# Antibody changes against a DUF3297 protein from Malikia

The target, a DUF3297 domain-containing protein from Malikia: MSDNRPALPDHLSIDPRSPHHVAAVFEHDIGILFNGKDRSDVCEYCISEGWVKVPAGKTVDRKGFPLLIKLKGQVEVFYR

The starting antibody Fv: VH: QVQLQQSGPELEKPGASVKISCKASGYNIDHSIINWVKQSHGKSLEWIGLIYSFNGRTSYNQKFRGKATLTVDKSSSTAYMDLLSLTSEDSAVYFCARRLTMSRFFHYWGSGTPVTVSS VL: DIELTQSPAIMSASPGEKVTMTCSASSSVNYAHWYQQKSGTSPKRWIYDSSKLASGVPGRFSGSGSGNSYSLTISSVEAEDDATYYCQQSFFYPYTFGSGTKVEIK

Folding the sequences together gives this model.
Amino acid sequence: MSDNRPALPDHLSIDPRSPHHVAAVFEHDIGILFNGKDRSDVCEYCISEGWVKVPAGKTVDRKGFPLLIKLKGQVEVFYR
Amino acid sequence: QVQLQQSGPELEKPGASVKISCKASGYNIDHSIINWVKQSHGKSLEWIGLIYSFNGRTSYNQKFRGKATLTVDKSSSTAYMDLLSLTSEDSAVYFCARRLTMSRFFHYWGSGTPVTVSS
Amino acid sequence: DIELTQSPAIMSASPGEKVTMTCSASSSVNYAHWYQQKSGTSPKRWIYDSSKLASGVPGRFSGSGSGNSYSLTISSVEAEDDATYYCQQSFFYPYTFGSGTKVEIK
């Protein structure tokens, strides 16, 4: 049986304003391993560059949006 | 079809405890993130907490620490919530819901478990 | 905790009318989600990531917003849209829900 879920991209953001937001994949449950550990707080990833972005507490940027911090490491993604 | 089947209605006295179940079918619960939500009087929705099914890690709304305890049994594909020391303020409908990991959207909701605490 | 204020609490509409409801967050979030709940049932997935319709949601529904201001619009209401709609933020812990907008179709 074929898997009809779209391929997970190299770079993905949950931010609807981001050019890396790919609406079709968010209909499914995406799992992210960061350095081999499952993380539930990832807001953006890039596999080829080896990083994830996660919230920096409740800190906001100049426009009042939540600030993310980048963590460098090995990224693996899959559908759950 | 994907379903989250919850245990049936509970009628309890003040001071009692209750254990609510949420059984998954049609998918593998092992990697699910199961959330619990309280709905008072068919209106207010309050997030209680979540549990990672595969390792049992939890995160609680501070308001419900000491009131609610979340567990999971992977062999039966069932998540549980224990409510302790019931009072009339605990009377509500309790839902489990499967959260998507990245978008954090509650994709599937359980059938709901009404809990009534008589005074 | 991030408080979500929904407005209006209750609205009435006739079939064919356009309705809009709002969800205002006490501080900025990245996105908001919406759930539909009919009387006596569980909430259902409706709109996620501010603007994306869940599978099976009629195209007359739309969502928009960013930061601390979000909205749900029904371009032409139908009788089946009689329900309560809840917004949710799930970006920061604890997750929080709006108090709901009840839409009554006449």

The site combines a hydrophobic patch (L12, I14, F26, I30, I32, V42, Y45) with acidic residues such as E27 and D29 and several loops. Binder residues are labelled HC (heavy chain) or LC (light chain) and numbered sequentially along each; unlabelled residues are the target's. All structures and binding effects here are computed predictions, not measurements. Each mutant is made from the incumbent, the best design so far, and compared with it.

## 1. HC R99K

Problem: HC R99, in CDR-H3, hydrogen-bonds to the S40 backbone. Does the binder attach better after R99K?

Solution: No, it is predicted to attach about as before, so the incumbent stays. Lysine makes no lasting contact, while LC Y48 gains a hydrogen bond to E27. The S40 bond seems dispensable or offset.

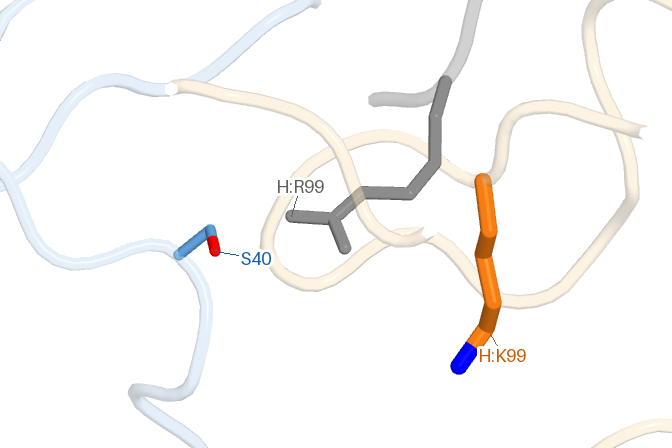
HC R99K near S40, with the old side chain gray, the new one orange and the target blue. In every panel, a dashed line is a polar contact in that particular model; some don't hold up in repeat predictions, and the text doesn't count them.

## 2. HC L100T

Problem: HC L100, in CDR-H3, lies against D29. Is L100T a gain or a loss?

Solution: Seemingly a large loss in predicted binding, and it is dropped. The mutant cannot be placed reliably. Threonine is shorter and branches next to the backbone, which may spoil the loop's fit.

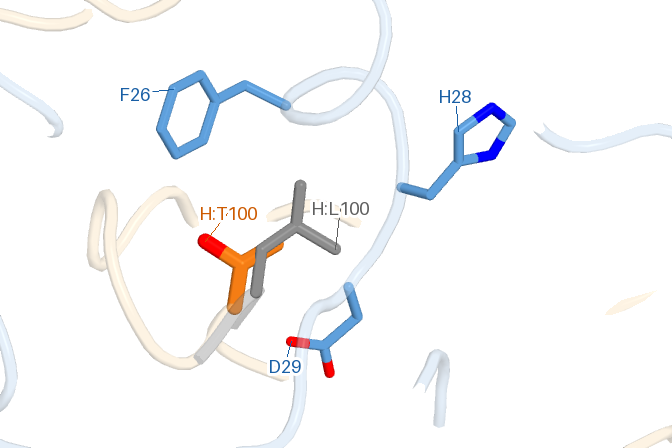
HC L100T beside F26, H28 and D29.

## 3. LC S28I

Problem: LC S28, in CDR-L1, hydrogen-bonds to the G64 backbone. Is S28I a good idea or a bad one?

Solution: A bad idea: predicted binding drops, so serine stays. The binding geometry becomes uncertain. Isoleucine has no hydroxyl to offer and may crowd this target loop.

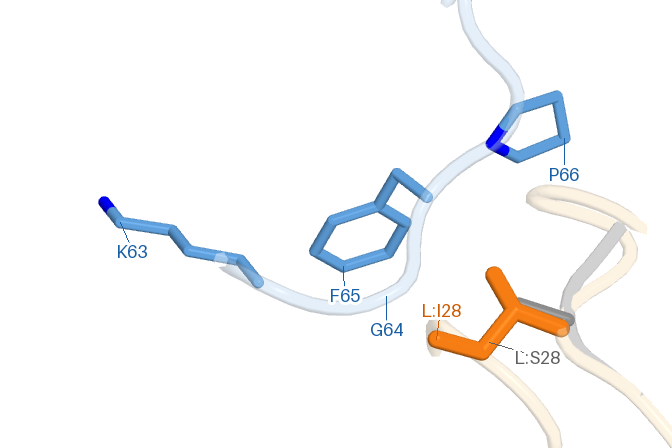
LC S28I overlaid on the earlier pose, near K63, G64, F65 and P66.

## 4. LC F91Y

Problem: LC F91, in CDR-L3, rests on C43, P55 and P66. How does F91Y affect the favourability of binding?

Solution: It is essentially unaffected in the prediction, and the incumbent stands. Tyrosine instead touches D15 and P16, hydrogen-bonding to D15. One set of contacts apparently replaces another of similar worth.

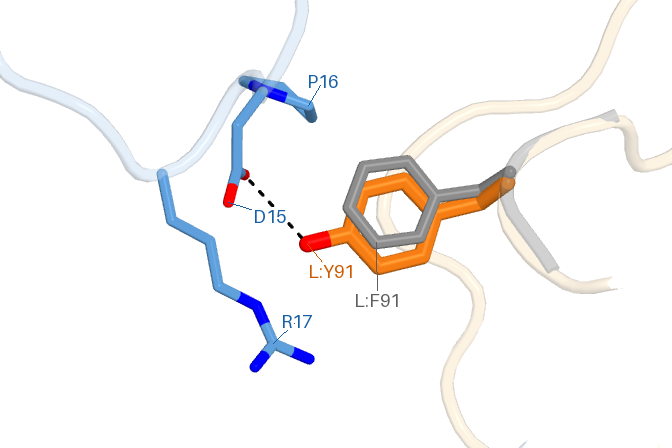
LC F91Y near D15, P16 and R17, with the old binder overlaid on the new pose.

## 5. LC Y48N

Problem: LC Y48, a framework residue, leans on F26 and E27. Is Y48N a gain-of-affinity substitution?

Solution: Yes, predicted affinity improves greatly, and this mutant becomes the incumbent. Asparagine itself has no persistent contact. However, HC F105 now meets F26, HC H107 hydrogen-bonds to the E27 backbone, and LC F91 reaches R17. Removing the bulky ring probably lets the antibody settle differently, bringing more of CDR-H3 against this helix.

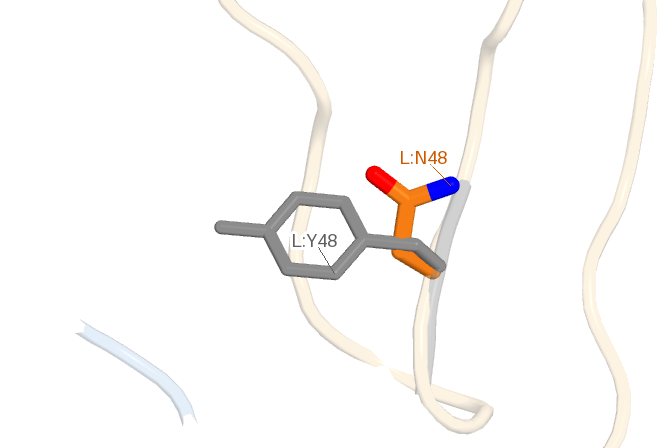
LC Y48N, with the old binder overlaid on the new pose and no target residue close enough to draw.

## 6. LC F92Y

Problem: LC F92, in CDR-L3, now covers K63, G64 and F65. Does F92Y make the binder attach better?

Solution: Yes, it is predicted to attach better, and the change is carried forward. Tyrosine keeps the same partners, and HC F105 gains contact with E27. The hydroxyl may suit the polar surroundings, but no new hydrogen bond explains the gain.

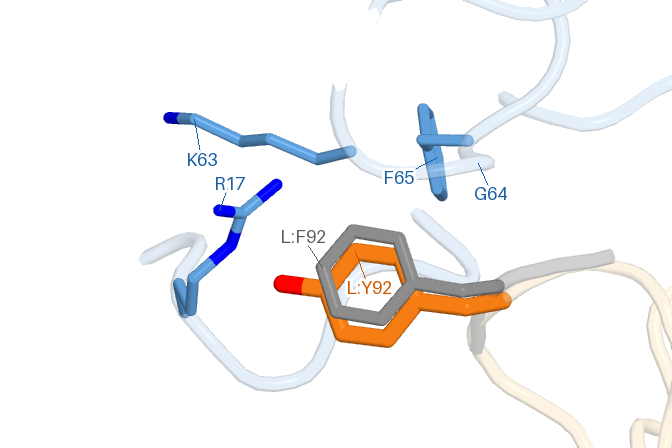
LC F92Y with R17, K63, G64 and F65.

## 7. HC M102V

Problem: HC M102, in CDR-H3, nestles among L12, S13, I14, F26, I32, V42 and Y45. Is M102V a gain or a loss?

Solution: Seemingly a heavy loss in computed binding, so methionine remains. No dependable placement emerges. Valine is hydrophobic too, but probably too short to fill the pocket that flexible methionine reaches into.

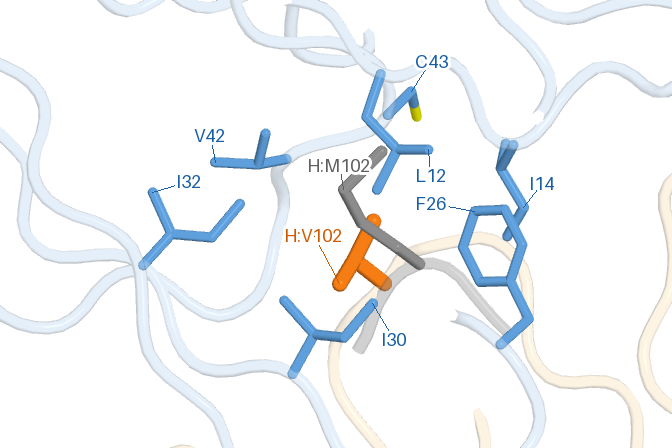
HC M102V amid L12, I14, F26, I30, I32, V42 and C43.

## 8. HC R98K

Problem: HC R98, in CDR-H3, forms a salt bridge with D29. Good idea or bad to make R98K?

Solution: Bad: predicted binding falls sharply, and the change is discarded. Lysine only grazes D29, and HC F105 loses E27. Charge alone seems insufficient without arginine's reach and broad guanidinium group.

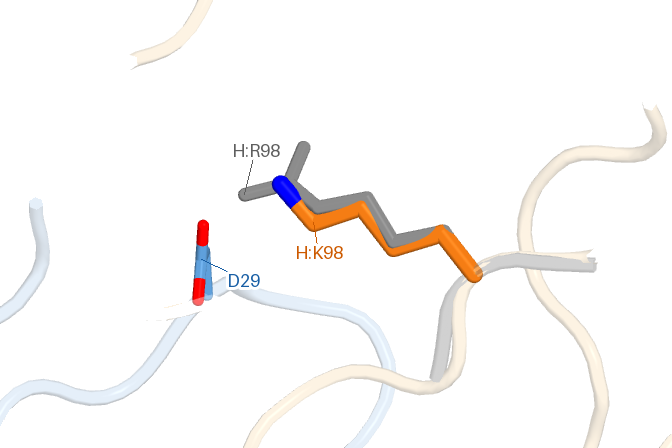
HC R98K next to D29.

## 9. HC L100V

Problem: HC L100 still lies against D29. What does L100V do to the favourability of binding?

Solution: It goes far down in the prediction, so leucine stays. Valine still touches D29, but HC F105 and HC H107 both lose E27. Valine shares threonine's shape without its polarity, suggesting that a short, β-branched side chain is the trouble in both mutants.

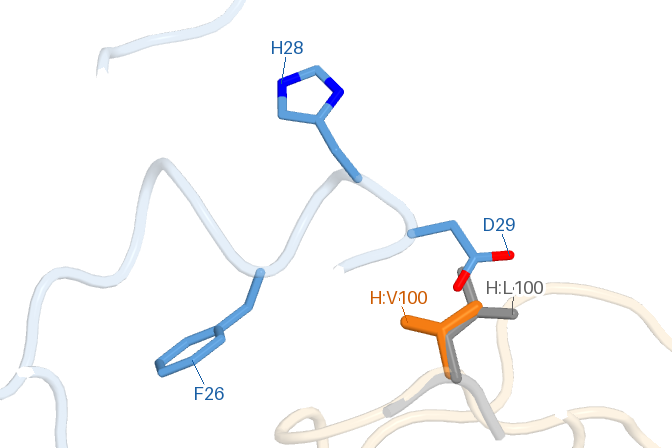
HC L100V beside F26, H28 and D29.

## 10. HC F105L

Problem: HC F105, in CDR-H3, sits against F26 and E27. Does F105L raise affinity?

Solution: No, predicted affinity is about unchanged, and the incumbent holds. Leucine keeps no regular contact with the target, so the ring's packing apparently contributes little by itself.

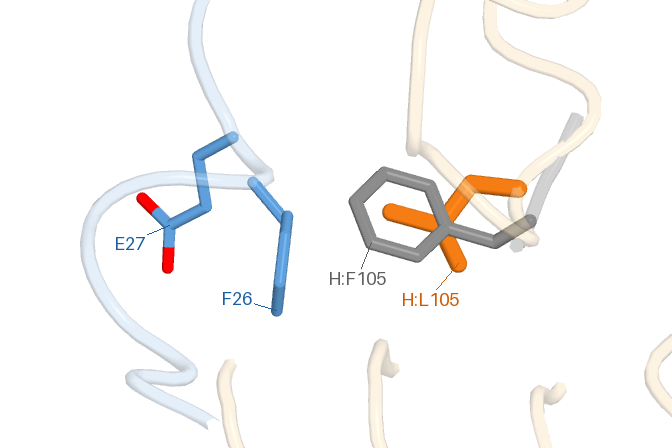
HC F105L near F26 and E27.

## 11. HC S103L

Problem: HC S103, in CDR-H3, just brushes F26. Does the binder attach better after S103L?

Solution: No, it is predicted to attach far less well, and serine is kept. The mutant's position on the target is unresolved. Leucine might seem a natural partner for F26, but there is probably no room for it.

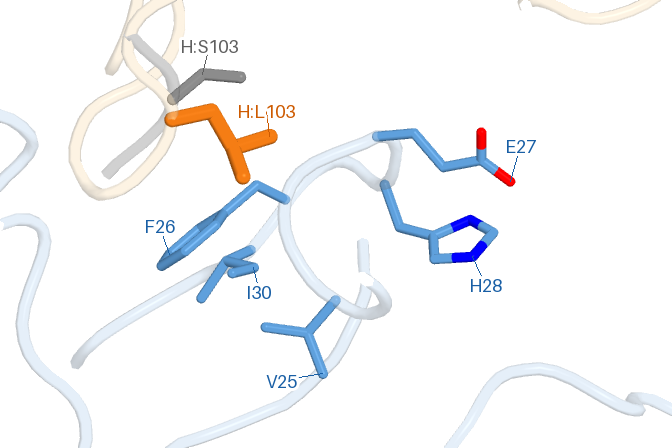
HC S103L overlaid on the earlier pose, near V25, F26, E27, H28 and I30.

## 12. LC Y92D

Problem: LC Y92 spans K63, G64 and F65. Does Y92D count as a gain or a loss?

Solution: Seemingly a loss in predicted binding, so it is set aside. Aspartate forms a salt bridge with K63 but gives up G64 and F65. Elsewhere, HC R57 gains P55 and G57 and HC R104 gains F65, while HC M102 loses I14 and LC N30 loses its packing against P16 and R17. The charge pair appears a poor trade for the ring's broad surface.

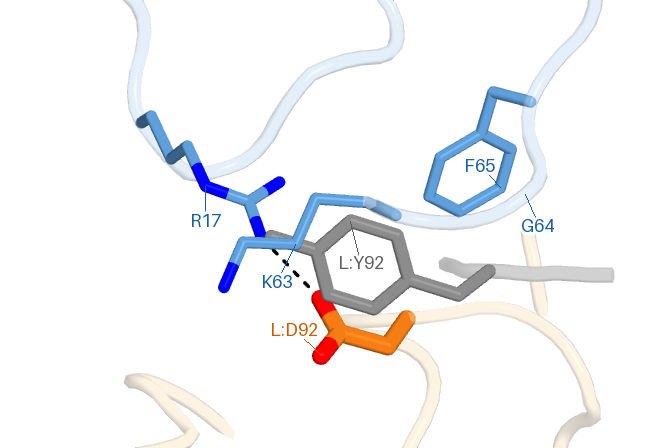
LC Y92D with R17, K63, G64 and F65.

## 13. LC Y92R

Problem: With LC Y92 still on K63, G64 and F65, is Y92R a good idea or a bad one?

Solution: A bad idea: modelled binding drops steeply, and tyrosine stays. No trustworthy arrangement is found. Arginine also removes the ring, and its positive charge may be repelled by K63 and nearby arginines.

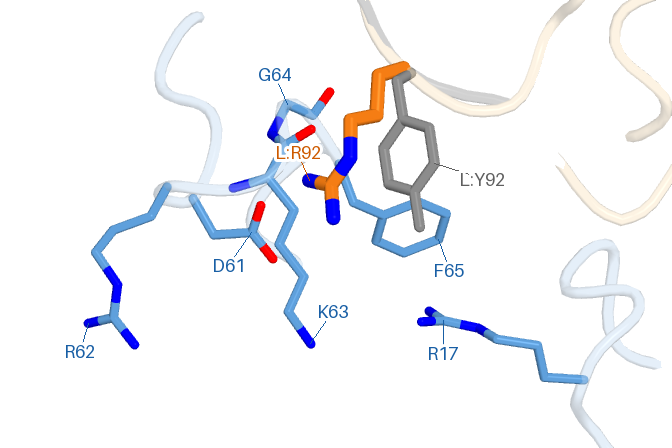
LC Y92R overlaid on the earlier pose, near R17 and the D61 to F65 stretch.

## 14. HC Y52W

Problem: HC Y52, in CDR-H2, rests against S40 and D41. How does Y52W affect the favourability of binding?

Solution: It goes down markedly in the prediction, and the change is dropped. Tryptophan touches the same residues; LC R45 gains a salt bridge with E27, while HC H107 loses its bond there. The larger ring may nudge the binder, but these contacts hardly explain so large a loss.

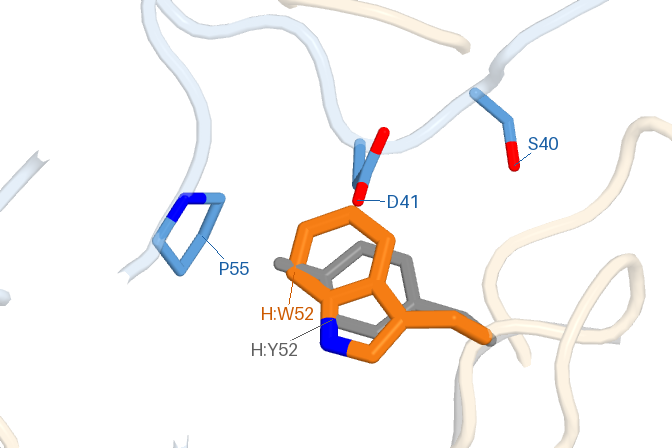
HC Y52W near S40, D41 and P55.

## 15. HC R104L

Problem: HC R104, in CDR-H3, now lies on I14. Is R104L a gain-of-affinity substitution?

Solution: Yes, predicted affinity improves, making this the incumbent. Leucine keeps the I14 contact, and LC F91 joins it. The HC H31 backbone hydrogen-bonds to S40 and LC D49 to H21, though HC H107 loses its bond to E27. An uncharged, hydrophobic side chain likely suits I14 better than an arginine with no salt bridge.

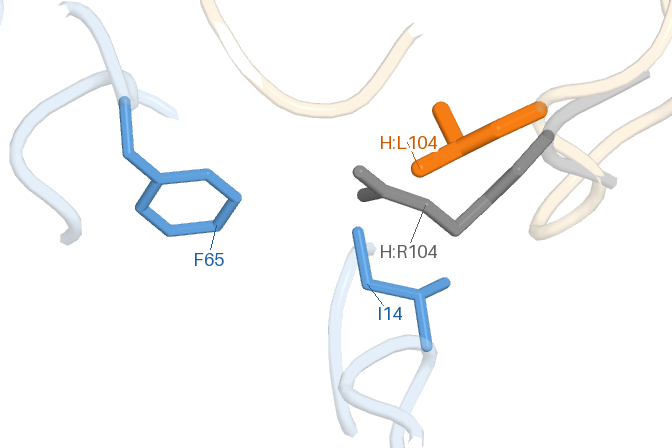
HC R104L beside I14 and F65.

## 16. LC K52N

Problem: LC K52, in CDR-L2, only skims E27. Does the binder attach better with K52N?

Solution: No, predicted attachment is about as before, so the incumbent remains. Asparagine lightly touches A23 and E27, and LC N48 gains a hydrogen bond to E27. This peripheral position seems to carry little weight.

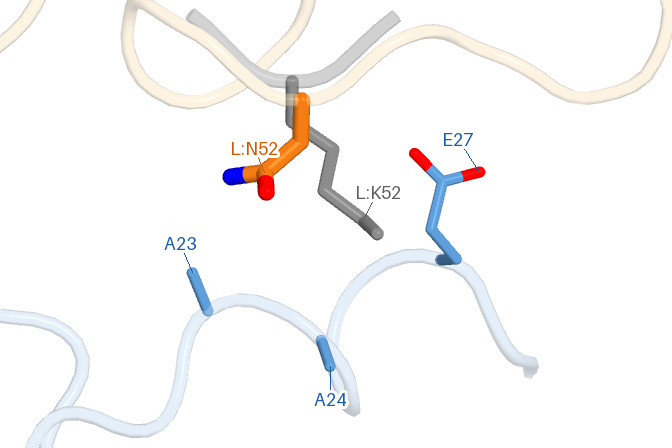
LC K52N near A23, A24 and E27.

## 17. LC N30Y

Problem: LC N30, in CDR-L1, touches P16 and R17 and hydrogen-bonds to R17. Is N30Y a gain or a loss?

Solution: Seemingly a loss in predicted binding, so asparagine is kept. Tyrosine retains the packing but not the hydrogen bond. LC Y31 gains H21 and HC I33 gains S40, but bonds from HC H31 to S40, HC H107 to F26 and LC S28 to K63 disappear. The ring probably displaces the binder enough to disturb these polar pairings.

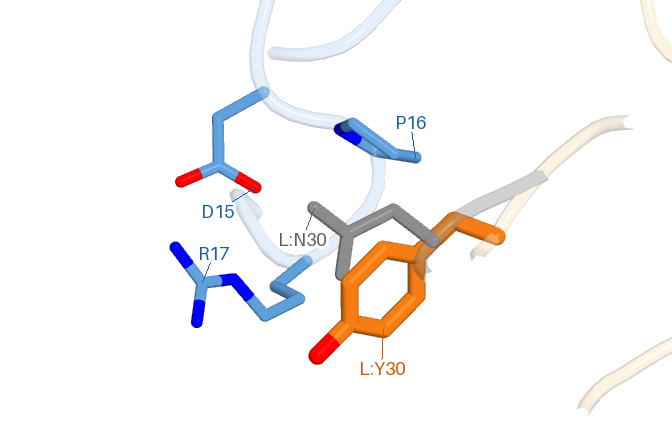
LC N30Y with D15, P16 and R17.

## What this target wants

The best design is mutant 15, which carries LC Y48N, LC F92Y and HC R104L. It is predicted to bind far better than the start, with a confidently modelled interface.

Its sequence: VH: QVQLQQSGPELEKPGASVKISCKASGYNIDHSIINWVKQSHGKSLEWIGLIYSFNGRTSYNQKFRGKATLTVDKSSSTAYMDLLSLTSEDSAVYFCARRLTMSLFFHYWGSGTPVTVSS VL: DIELTQSPAIMSASPGEKVTMTCSASSSVNYAHWYQQKSGTSPKRWINDSSKLASGVPGRFSGSGSGNSYSLTISSVEAEDDATYYCQQSFYYPYTFGSGTKVEIK

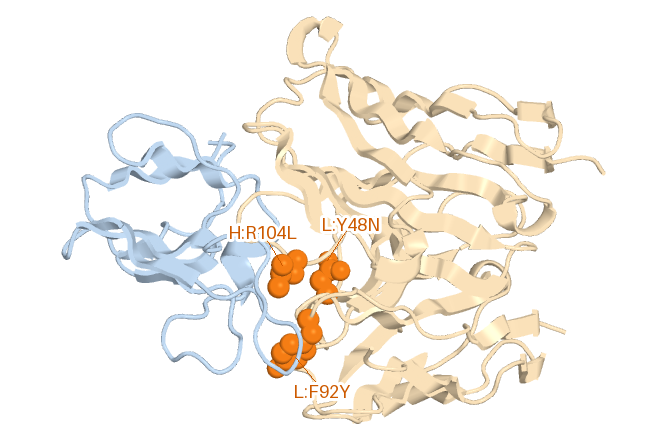
The whole final complex, target pale blue and binder pale orange, with side chains that differ from the start as orange spheres.

The predictions favor an interface centred on CDR-H3: long, hydrophobic HC M102 in the pocket around L12, I14 and F26, arginine at HC 98 and leucine at HC 100 against D29, a small residue at HC 103, and leucine at HC 104 on I14. Around that core they favor tyrosine at HC 52 on S40 and D41, tyrosine at LC 92 across K63 to F65, and compact polar residues at LC 28, LC 30 and LC 48. HC 99, HC 105, LC 52 and LC 91 each tolerate the one alternative tried.

The predictions argue against short, β-branched residues at HC 100 and HC 102, lysine at HC 98, either charge at LC 92, and added bulk at HC 52, HC 103, LC 28 or LC 30. Fit appears to matter more than any added contact: the largest predicted gain comes from removing a ring that touches the target.